The site on this target, a restriction endonuclease subunit S from Bacteroidales, posed a mixed chemical problem. A binder had to cover nonpolar side chains, mostly on loops, while also satisfying the polar side chains and backbone groups around them.

Target sequence: VDSIFTANEFPKVPFKEIYVRAGEGGTPATSNPEYYDNGTIPFIKIDDLQNKYIKTNKDCITELGLQKSSAWIVPANSIIYSNGATIGAISINLFPVCTKQGILGVVPKADINVEFLYYFMTSTAFTKAVERIVTEGTMRTAYLKDINHIPCPVPCSVKQDEIAKLLSTLSEKLENEVIFQMKLQKQKEFLLSQMFI

Starting nanobody, numbered sequentially along the chain: EVQLVESGGGLVQTGDSLRLSCAASGSSSTLVLVAWFRQAPGKQRELVARVVVGGGPEYADFAKVRFTISRDTAKQTVYLQMSSLRPEDTAVYYCAVADTTNFYWGQGTQVTVSS

Co-folded model of the target and the binder:
């Protein structure tokens, strides 16, 4: 993954140039049940960022909660990225969501493949740049204003698509091999248990 | 703007089946999420089932065995097949969908299950 981003000479732009909108979300006041009861707007917390795609959400907020907080709806096919407590947790939302504070929504520009951006933001080039921001700051937070300066490779759209497809294929193969190994280990454990009761 | 019209609700007996339909109209945007919610009297609205683009169906625990969500993209219609209905399934059932930016809700259809 990292060698694709470091060995190739792609044109680079600051991170602020790859999105139409980016920003943290907000948590409606938790003491007010009107912001949560019967809520139907998905509300993303750190526990929802465990996989490449957000497929489920544990919590929701109401329209009133949205209106009375810093929350905003991040459109589908954006990057959801933790810049706070668990810096670097990252997913792509497949449906509109809101996020708590400390979780950035990043709405890519039309010429930015969100899958390509996802893989770049998981790369060593990006993660080391974020690590430097946090180390040089006084808070354990990677602020968007600082992330905005990170150089981002922006090959042409066709090349972005090719890279994203390649990396997705490799990631799926790795995941399948891990699952297969886990299944084989369980089968081995079961057979041994039957032989040596 | 997407408009949703639910149908198929009504009064049925315990053990019966019903198929709810939700017709979506008025948008050229691709729908990324389709869902059914329900709200019984005095209770909070709760998810019954949903499908996110690129994923399989997700069901609430009470629905996993007895209910099936499906979609006919050609008719732009979302279905909820409900089997083995029980009195505790009595509720107003709401269809919900989302495009890439907005959520849309139907007005609801009443399902009443008598003993």
């Amino acid at each position: 993954v990292d060698s694709i981003f470091t060995a190739n000479e792609f044109p680079k732009v600051p991170f602020k140039e790859i999105y139409v909108r980016a920003g943290e979300g907000g948590t409606p006041a938790t003491s007010n049940p009107e912001y949560y009861d019967n809520g139907t707007i998905p509300f993303i917390k750190i526990d929802d960022l465990q996989n490449k795609y957000i497929k489920t959400n544990k919590d929701c907020i109401t329209e009133l909660g949205l209106q009375k907080s810093s929350a905003w709806i991040v459109p589908a096919n954006s990057i959801i990225y933790s810049n706070g407590a668990t810096i670097g947790a990252i997913s792509i939302n497949l449906f509109p969501v809101c996020t708590k504070q400390g979780i950035l929504g990043v709405v890519p520009k039309a010429d930015i493949n969100v899958e390509f951006l996802y893989y770049f933001m998981t790369s060593t080039a990006f993660t080391k740049a974020v690590e430097r921001i946090v180390t040089e700051g006084t808070m354990r937070t990677a602020y968007l204003k600082d992330i905005n300066h990170i150089p981002c490779p922006v090959p042409c759209s066709v090349k972005q698509d090719e890279i994203a497809k390649l990396l997705s294929t490799l990631s799926e193969k790795l995941e399948n091999e891990v699952i297969f190994q886990m299944k084989l280990q369980k089968q081995k454990e079961f057979l041994l248990s039957q032989m040596f009761i | 703007e997407v408009q949703l019209v639910e149908s198929g609700g009504g009064l049925v007996q315990t053990g019966d089946s019903l198929r709810l339909s939700c017709a979506a109209s008025g948008s050229s945007s691709t729908l990324v999420l389709v869902a059914w919610f329900r709200q019984a009297p005095g209770k909070q609205r709760e998810l019954v089932a949903r499908v996110v683009v690129g994923g399989g169906p997700e069901y609430a625990d009470f629905a996993k065995v007895r209910f099936t969500i499906s979609r006919d993209t050609a008719k732009q219609t979302v279905y909820l097949q409900m089997s083995s209905l029980r009195p505790e399934d009595t509720a107003v059932y709401y269809c919900a969908v989302a495009d890439t930016t907005n959520f849309y809700w139907g007005q609801g259809t009443q399902v009443t299950v008598s003993s």

All structures and outcomes here came from computation, and none was checked by experiment. Mutations always refer to the nanobody, and their contact partners belong to the target.

The first step was Leu33Trp + Arg50Tyr + Asp99Asn. Leu33 in CDR1 lay against target Phe95, Arg50 in CDR2 hydrogen-bonded to Asn57 and the Lys55 backbone, and Asp99 in CDR3 grazed Pro96. The calculation strongly disfavored the variant, and the starting design remained the baseline. No reliable binding mode emerged, possibly because tyrosine could not reproduce arginine's hydrogen bonds.

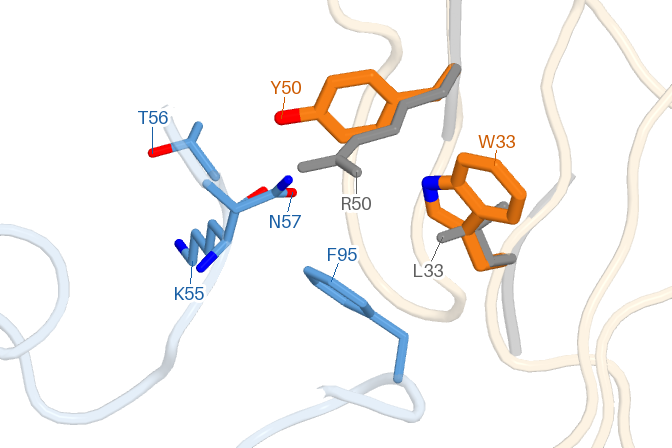
Arg50Tyr and Leu33Trp overlaid on the starting pose near target Lys55, Asn57 and Phe95, with old side chains gray, new ones orange and target residues blue. In every panel, a dashed line is a polar contact in that particular model; the discussion ignores those that don't recur across predictions.

Next came Thr30Arg + Leu33Tyr + Thr100Arg + Phe103Tyr. Thr30 had no stable partner, and Leu33 met target Phe95. In CDR3, Thr100 touched Ala76 and paired with its backbone, while Phe103 rested on Pro42 and Pro96. This was a better predicted binder, and all four mutations entered the baseline. Arg30 stayed free and Tyr33 kept Phe95. Arg100 added packing on Pro75 and another hydrogen bond to the Ala76 backbone, and Tyr103 bonded to the Pro96 backbone. Nanobody framework residues Phe37 and Arg45 also reached target Thr40. Adding hydrogen bonds without sacrificing packing probably helped, though no mutation was isolated.

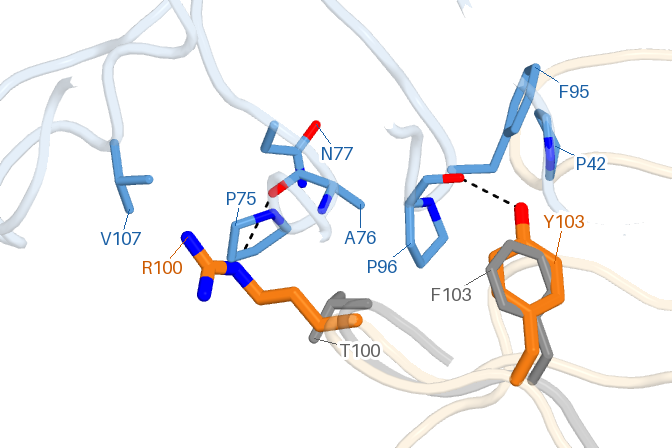
Thr100Arg and Phe103Tyr beside target Pro42, Pro75, Ala76 and Pro96.

Tyr33Ala + Val52Thr + Arg100Thr + Tyr103Phe altered both residues covering target Phe95 (Val52 also met Leu94) and those bonded to the Ala76 and Pro96 backbones. It was predicted to be highly deleterious. The complex could not be placed with confidence, perhaps because two contact patches were weakened at once.

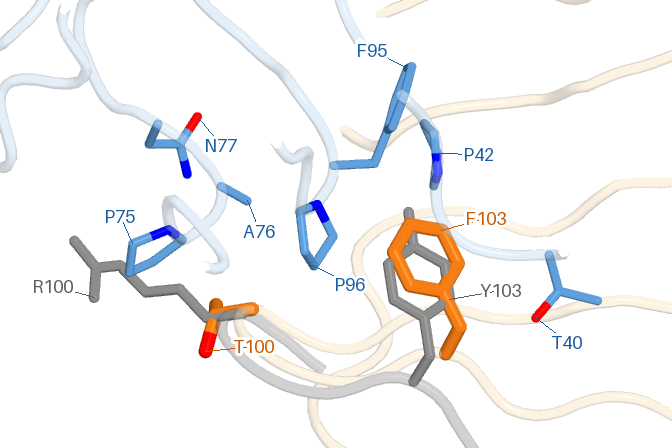
Arg100Thr and Tyr103Phe near target Pro42, Ala76 and Pro96.

In Tyr33Leu + Val53Ser + Glu58Asp + Arg100Lys, the outgoing residues respectively covered target Phe95, brushed Leu94, brushed Lys55 and held Pro75 and Ala76. The result was a poorer predicted binder. Leu33 still met Phe95, but Ser53 and Asp58 had no lasting partners. Lys100 kept the packing and backbone pairing without arginine's extra hydrogen bond, suggesting that charge alone was an incomplete substitute.

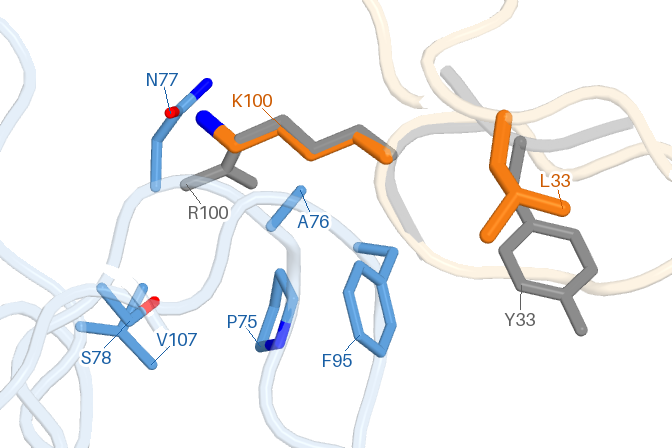
Arg100Lys and Tyr33Leu with target Pro75, Ala76 and Phe95.

The following step was Val32Pro + Tyr33Met + Arg100Tyr + Tyr103Phe. Val32 lightly touched target Ala76 and Leu94 through Pro96, Tyr33 covered Phe95, and Arg100 and Tyr103 bonded to the Ala76 and Pro96 backbones. The calculation disfavored it heavily. Met33 retained Phe95 and Phe103 gained Ile73, but Pro32 only skimmed Leu94 and Tyr100 lost Pro75. The side-chain bonds from positions 100 and 103 disappeared, as did that from Arg50 to the Lys55 backbone. Proline may also have distorted CDR1.

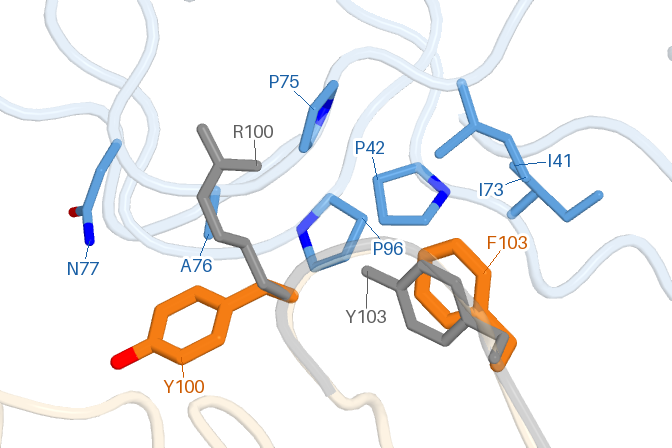
Arg100Tyr and Tyr103Phe among target Pro42, Ile73, Pro75, Ala76 and Pro96.

Arg30Thr + Tyr33Ala + Tyr103Phe replaced an unengaged arginine and the tyrosines on target Phe95 and on Pro42 and Pro96. The predicted effect was deleterious. Ala33 hardly reached Phe95, and Phe103 packed as before but had no hydroxyl for the Pro96 backbone. Either loss could have contributed.

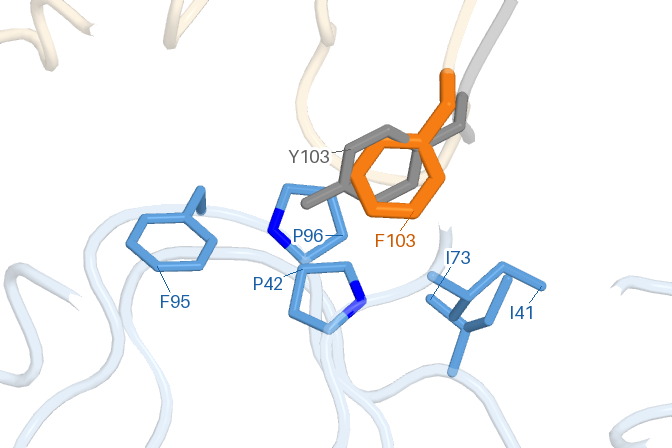
Tyr103Phe next to target Pro42, Phe95 and Pro96.

Val32Ala + Tyr33Ser + Val52Gln + Ala98Ser changed the residues around target Leu94, Phe95 and Pro96, with Ala98 sitting against the proline. It was a much poorer predicted binder and had no dependable pose. Smaller or more polar side chains were presumably ill suited to covering this nonpolar stretch.

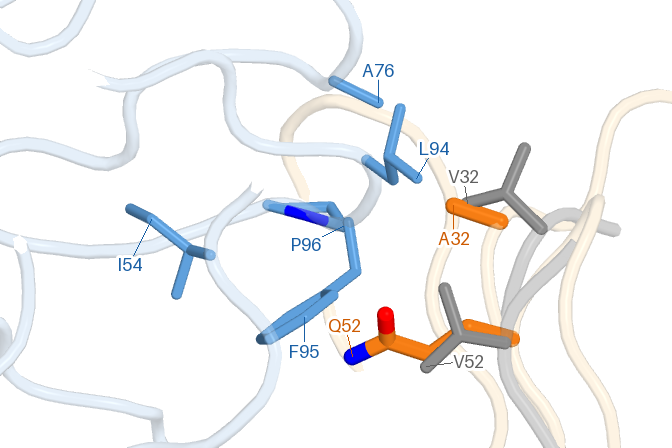
Val52Gln and Val32Ala overlaid on the baseline pose near target Leu94, Phe95 and Pro96.

Another step combined Ser28Thr + Val52Thr + Arg100Thr + Tyr103Phe. Ser28 was unengaged, Val52 met target Leu94 and Phe95, and Arg100 and Tyr103 held the Ala76 and Pro96 backbones. The calculation disfavored this set. Thr52 preserved valine's packing, but the Pro75 contact and both side-chain bonds from CDR3 were gone. The earlier variant sharing the last three mutations had fared worse with Ala33, which suggested that Tyr33 helped sustain the pose.

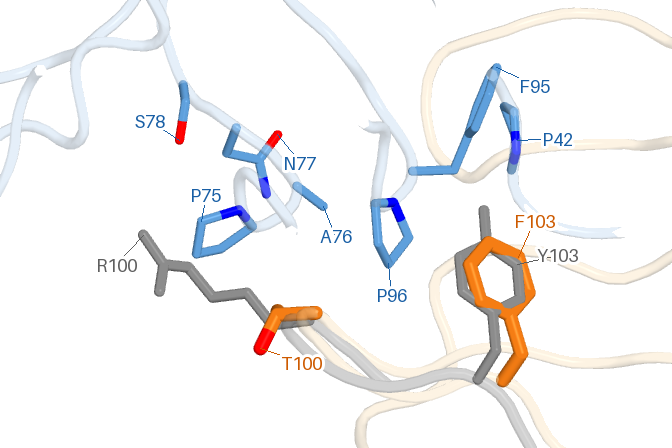
Arg100Thr and Tyr103Phe with target Pro42, Pro75, Ala76 and Pro96.

Arg50Lys + Ala98Ser + Thr101Val acted on the hydrogen bonds to target Lys55 and Asn57 and on the packing against Pro96 and Pro75, respectively. It was predicted to be deleterious. Lys50 bonded to Thr56 and Asn57 but lost the Lys55 backbone, Ser98 stayed on Pro96, and Val101 made only glancing contacts. The altered bonding or the looser fit at Pro75 may have been responsible.

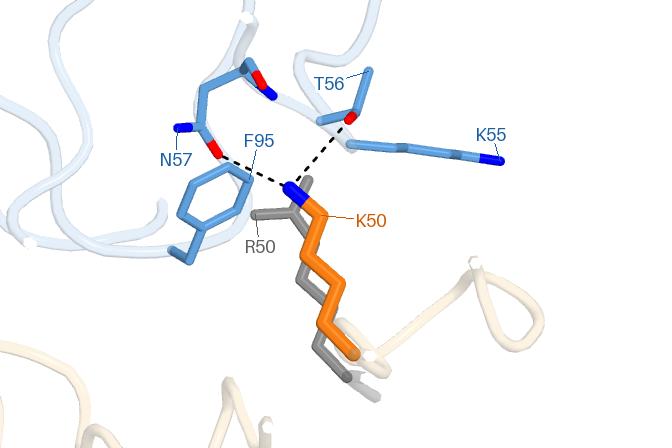
Arg50Lys facing target Lys55, Thr56 and Asn57.

Tyr33Leu + Arg50Met + Val53Tyr + Tyr103Glu replaced residues that respectively covered target Phe95, bonded to Lys55 and Asn57, grazed Leu94 and lay on Pro42 and Pro96. Predicted binding was far poorer, with no settled orientation. Methionine lacks arginine's donors, and a carboxylate was probably a poor partner for two prolines.

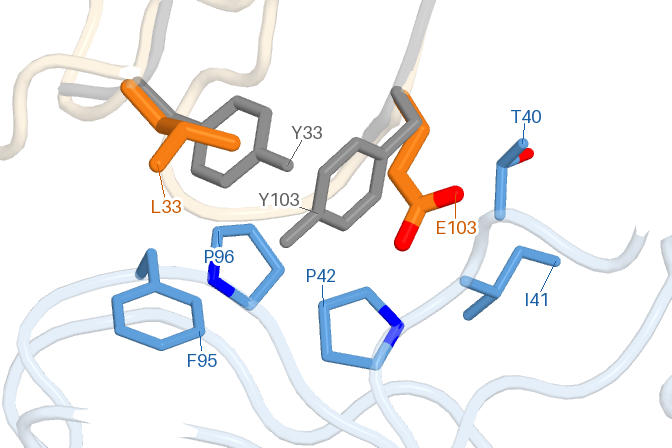
Tyr103Glu and Tyr33Leu overlaid on the baseline pose by target Pro42, Phe95 and Pro96.

With Tyr33Asn + Arg50Ser + Asp99Glu + Tyr103Gly, the contacts at stake were target Phe95, the Lys55 and Asn57 bonds, a slight touch on Pro96 and the ring packing on both prolines. The calculation strongly disfavored the combination. No trustworthy complex formed, plausibly because three large interface side chains had shrunk together.

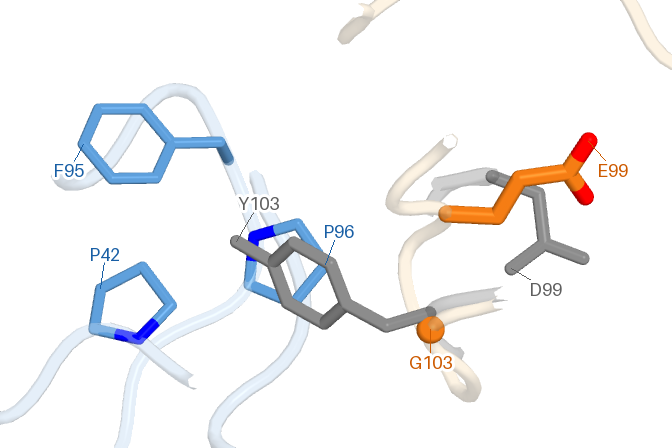
Tyr103Gly and Asp99Glu overlaid on the baseline pose near target Pro42, Phe95 and Pro96.

Tyr33Asn + Arg50Phe + Val52Ala + Tyr103Asn changed the cover over target Leu94 and Phe95, the donor to Lys55 and Asn57, and the ring on Pro42 and Pro96. It was predicted to be severely deleterious, and its placement was uncertain. The chemistry looked reversed, with amides offered to nonpolar rings and a phenyl group to polar partners.

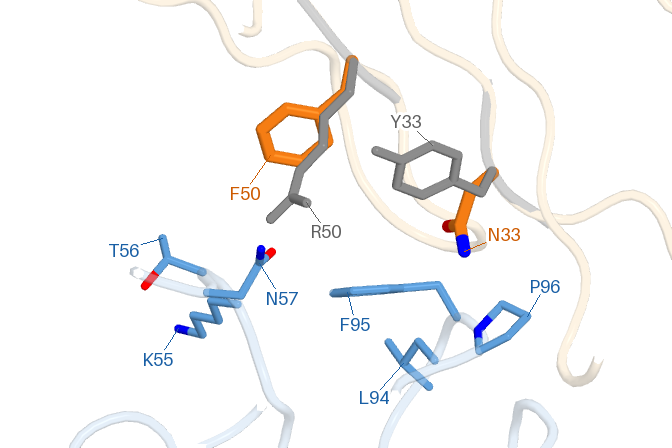
Arg50Phe and Tyr33Asn overlaid on the baseline pose beside target Lys55, Asn57 and Phe95.

Then came Val32Thr + Tyr33Asp + Asp99Phe + Tyr103Leu. Val32 and Asp99 both skimmed target Pro96, while the tyrosines packed on Phe95 and on Pro42 and Pro96. This was a far poorer predicted binder, lacking a credible pose. Burying aspartate against Phe95 would probably have been costly, and leucine could not bond to the Pro96 backbone.

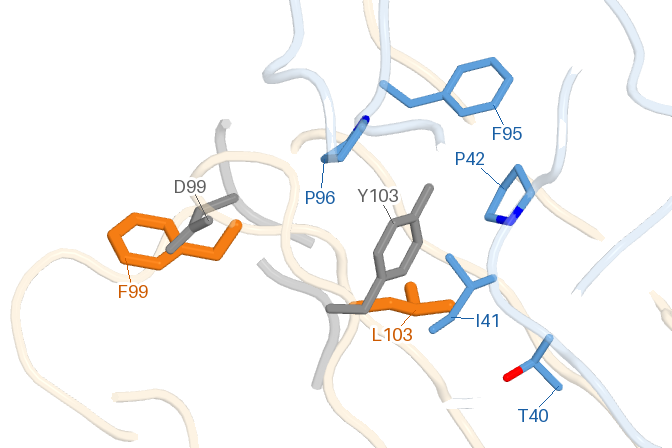
Tyr103Leu and Asp99Phe overlaid on the baseline pose near target Pro42, Phe95 and Pro96.

In Val32Pro + Tyr33Phe + Glu58Gln + Arg100Trp, the original residues lightly touched target Ala76 and Leu94 through Pro96, covered Phe95, grazed Lys55, and held Pro75 and Ala76, in that order. The variant was sharply disfavored by the calculation. Phe33 kept Phe95 and Gln58 bonded to the Lys55 backbone, but Pro32 only brushed Leu94, and Trp100 lost Pro75 and the extra Ala76 bond. Both Pro32 variants also carried an aromatic residue at 100, so those effects could not be separated.

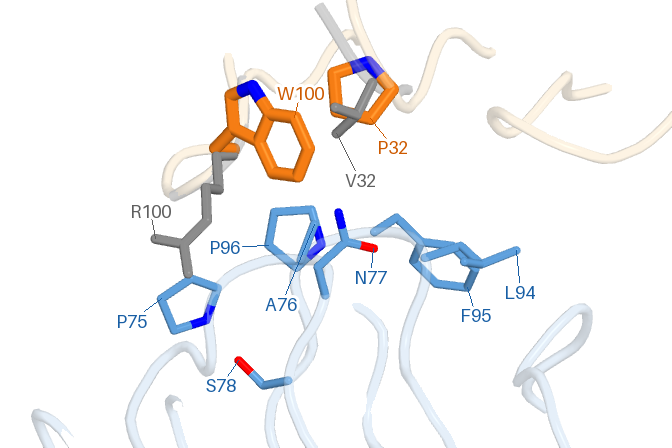
Arg100Trp and Val32Pro near target Pro75, Ala76, Leu94 and Phe95.

Val32Met + Tyr33His + Arg100His + Tyr103Lys replaced the CDR1 pair near target Phe95 and the CDR3 residues on Pro75, Ala76, Pro42 and Pro96. The prediction was strongly deleterious, and no binding mode was well defined. Histidine may have lacked arginine's reach, while lysine offered the prolines no ring.

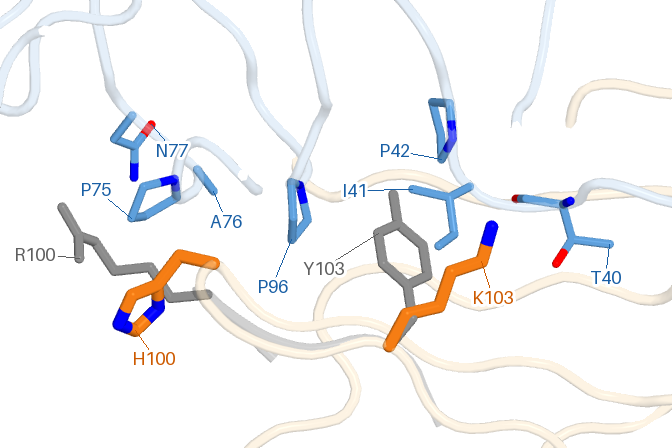
Arg100His and Tyr103Lys overlaid on the baseline pose by target Pro42, Pro75, Ala76 and Pro96.

Glu58Gln + Thr101Tyr + Asn102Tyr involved a faint contact with target Lys55, packing on Pro75 and a faint contact with Pro96, respectively. It was predicted to be beneficial and became the baseline. Gln58 bonded to the Lys55 backbone, where an amide can donate a hydrogen bond that a carboxylate cannot. Tyr101 lay on Pro75, possibly covering it more fully, while Tyr102 remained marginal. Their individual contributions were unresolved.

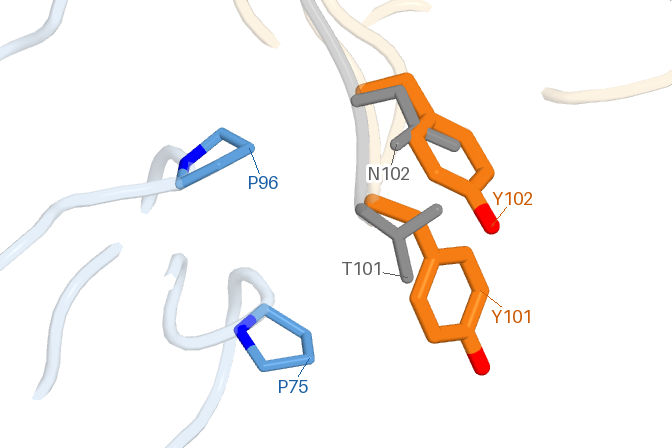
Thr101Tyr and Asn102Tyr beside target Pro75 and Pro96.

That design was the best overall, a far better predicted binder than the start, with a confidently modelled interface. It carried Thr30Arg + Leu33Tyr + Glu58Gln + Thr100Arg + Thr101Tyr + Asn102Tyr + Phe103Tyr.

Final sequence: EVQLVESGGGLVQTGDSLRLSCAASGSSSRLVYVAWFRQAPGKQRELVARVVVGGGPQYADFAKVRFTISRDTAKQTVYLQMSSLRPEDTAVYYCAVADRYYYYWGQGTQVTVSS

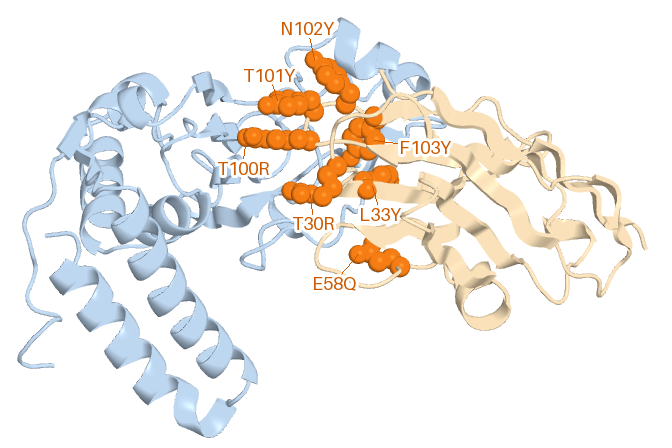
The final complex, with the target pale blue, the nanobody pale orange and side chains that differ from the start as orange spheres.

The predictions favored covering the target's rings while hydrogen-bonding to the neighboring backbone. On the nanobody, that meant Val32, Tyr33 and Val52 around target Phe95, Ala98 against Pro96, and Tyr101 on Pro75. Arg100 and Tyr103 combined packing with bonds to the Ala76 and Pro96 backbones, while Arg50 and Gln58 supplied donors for the Lys55 backbone, with Arg50 also holding Asn57. Framework residues Phe37, Gln39, Gln44, Arg45 and Trp105 engaged target Asp37, Asn38 and Thr40. Although mutations were only assessed in groups, the calculations argued against small or strongly polar residues at 33, proline at 32, replacing either arginine at 50 or 100, and removing the ring or hydroxyl at 103.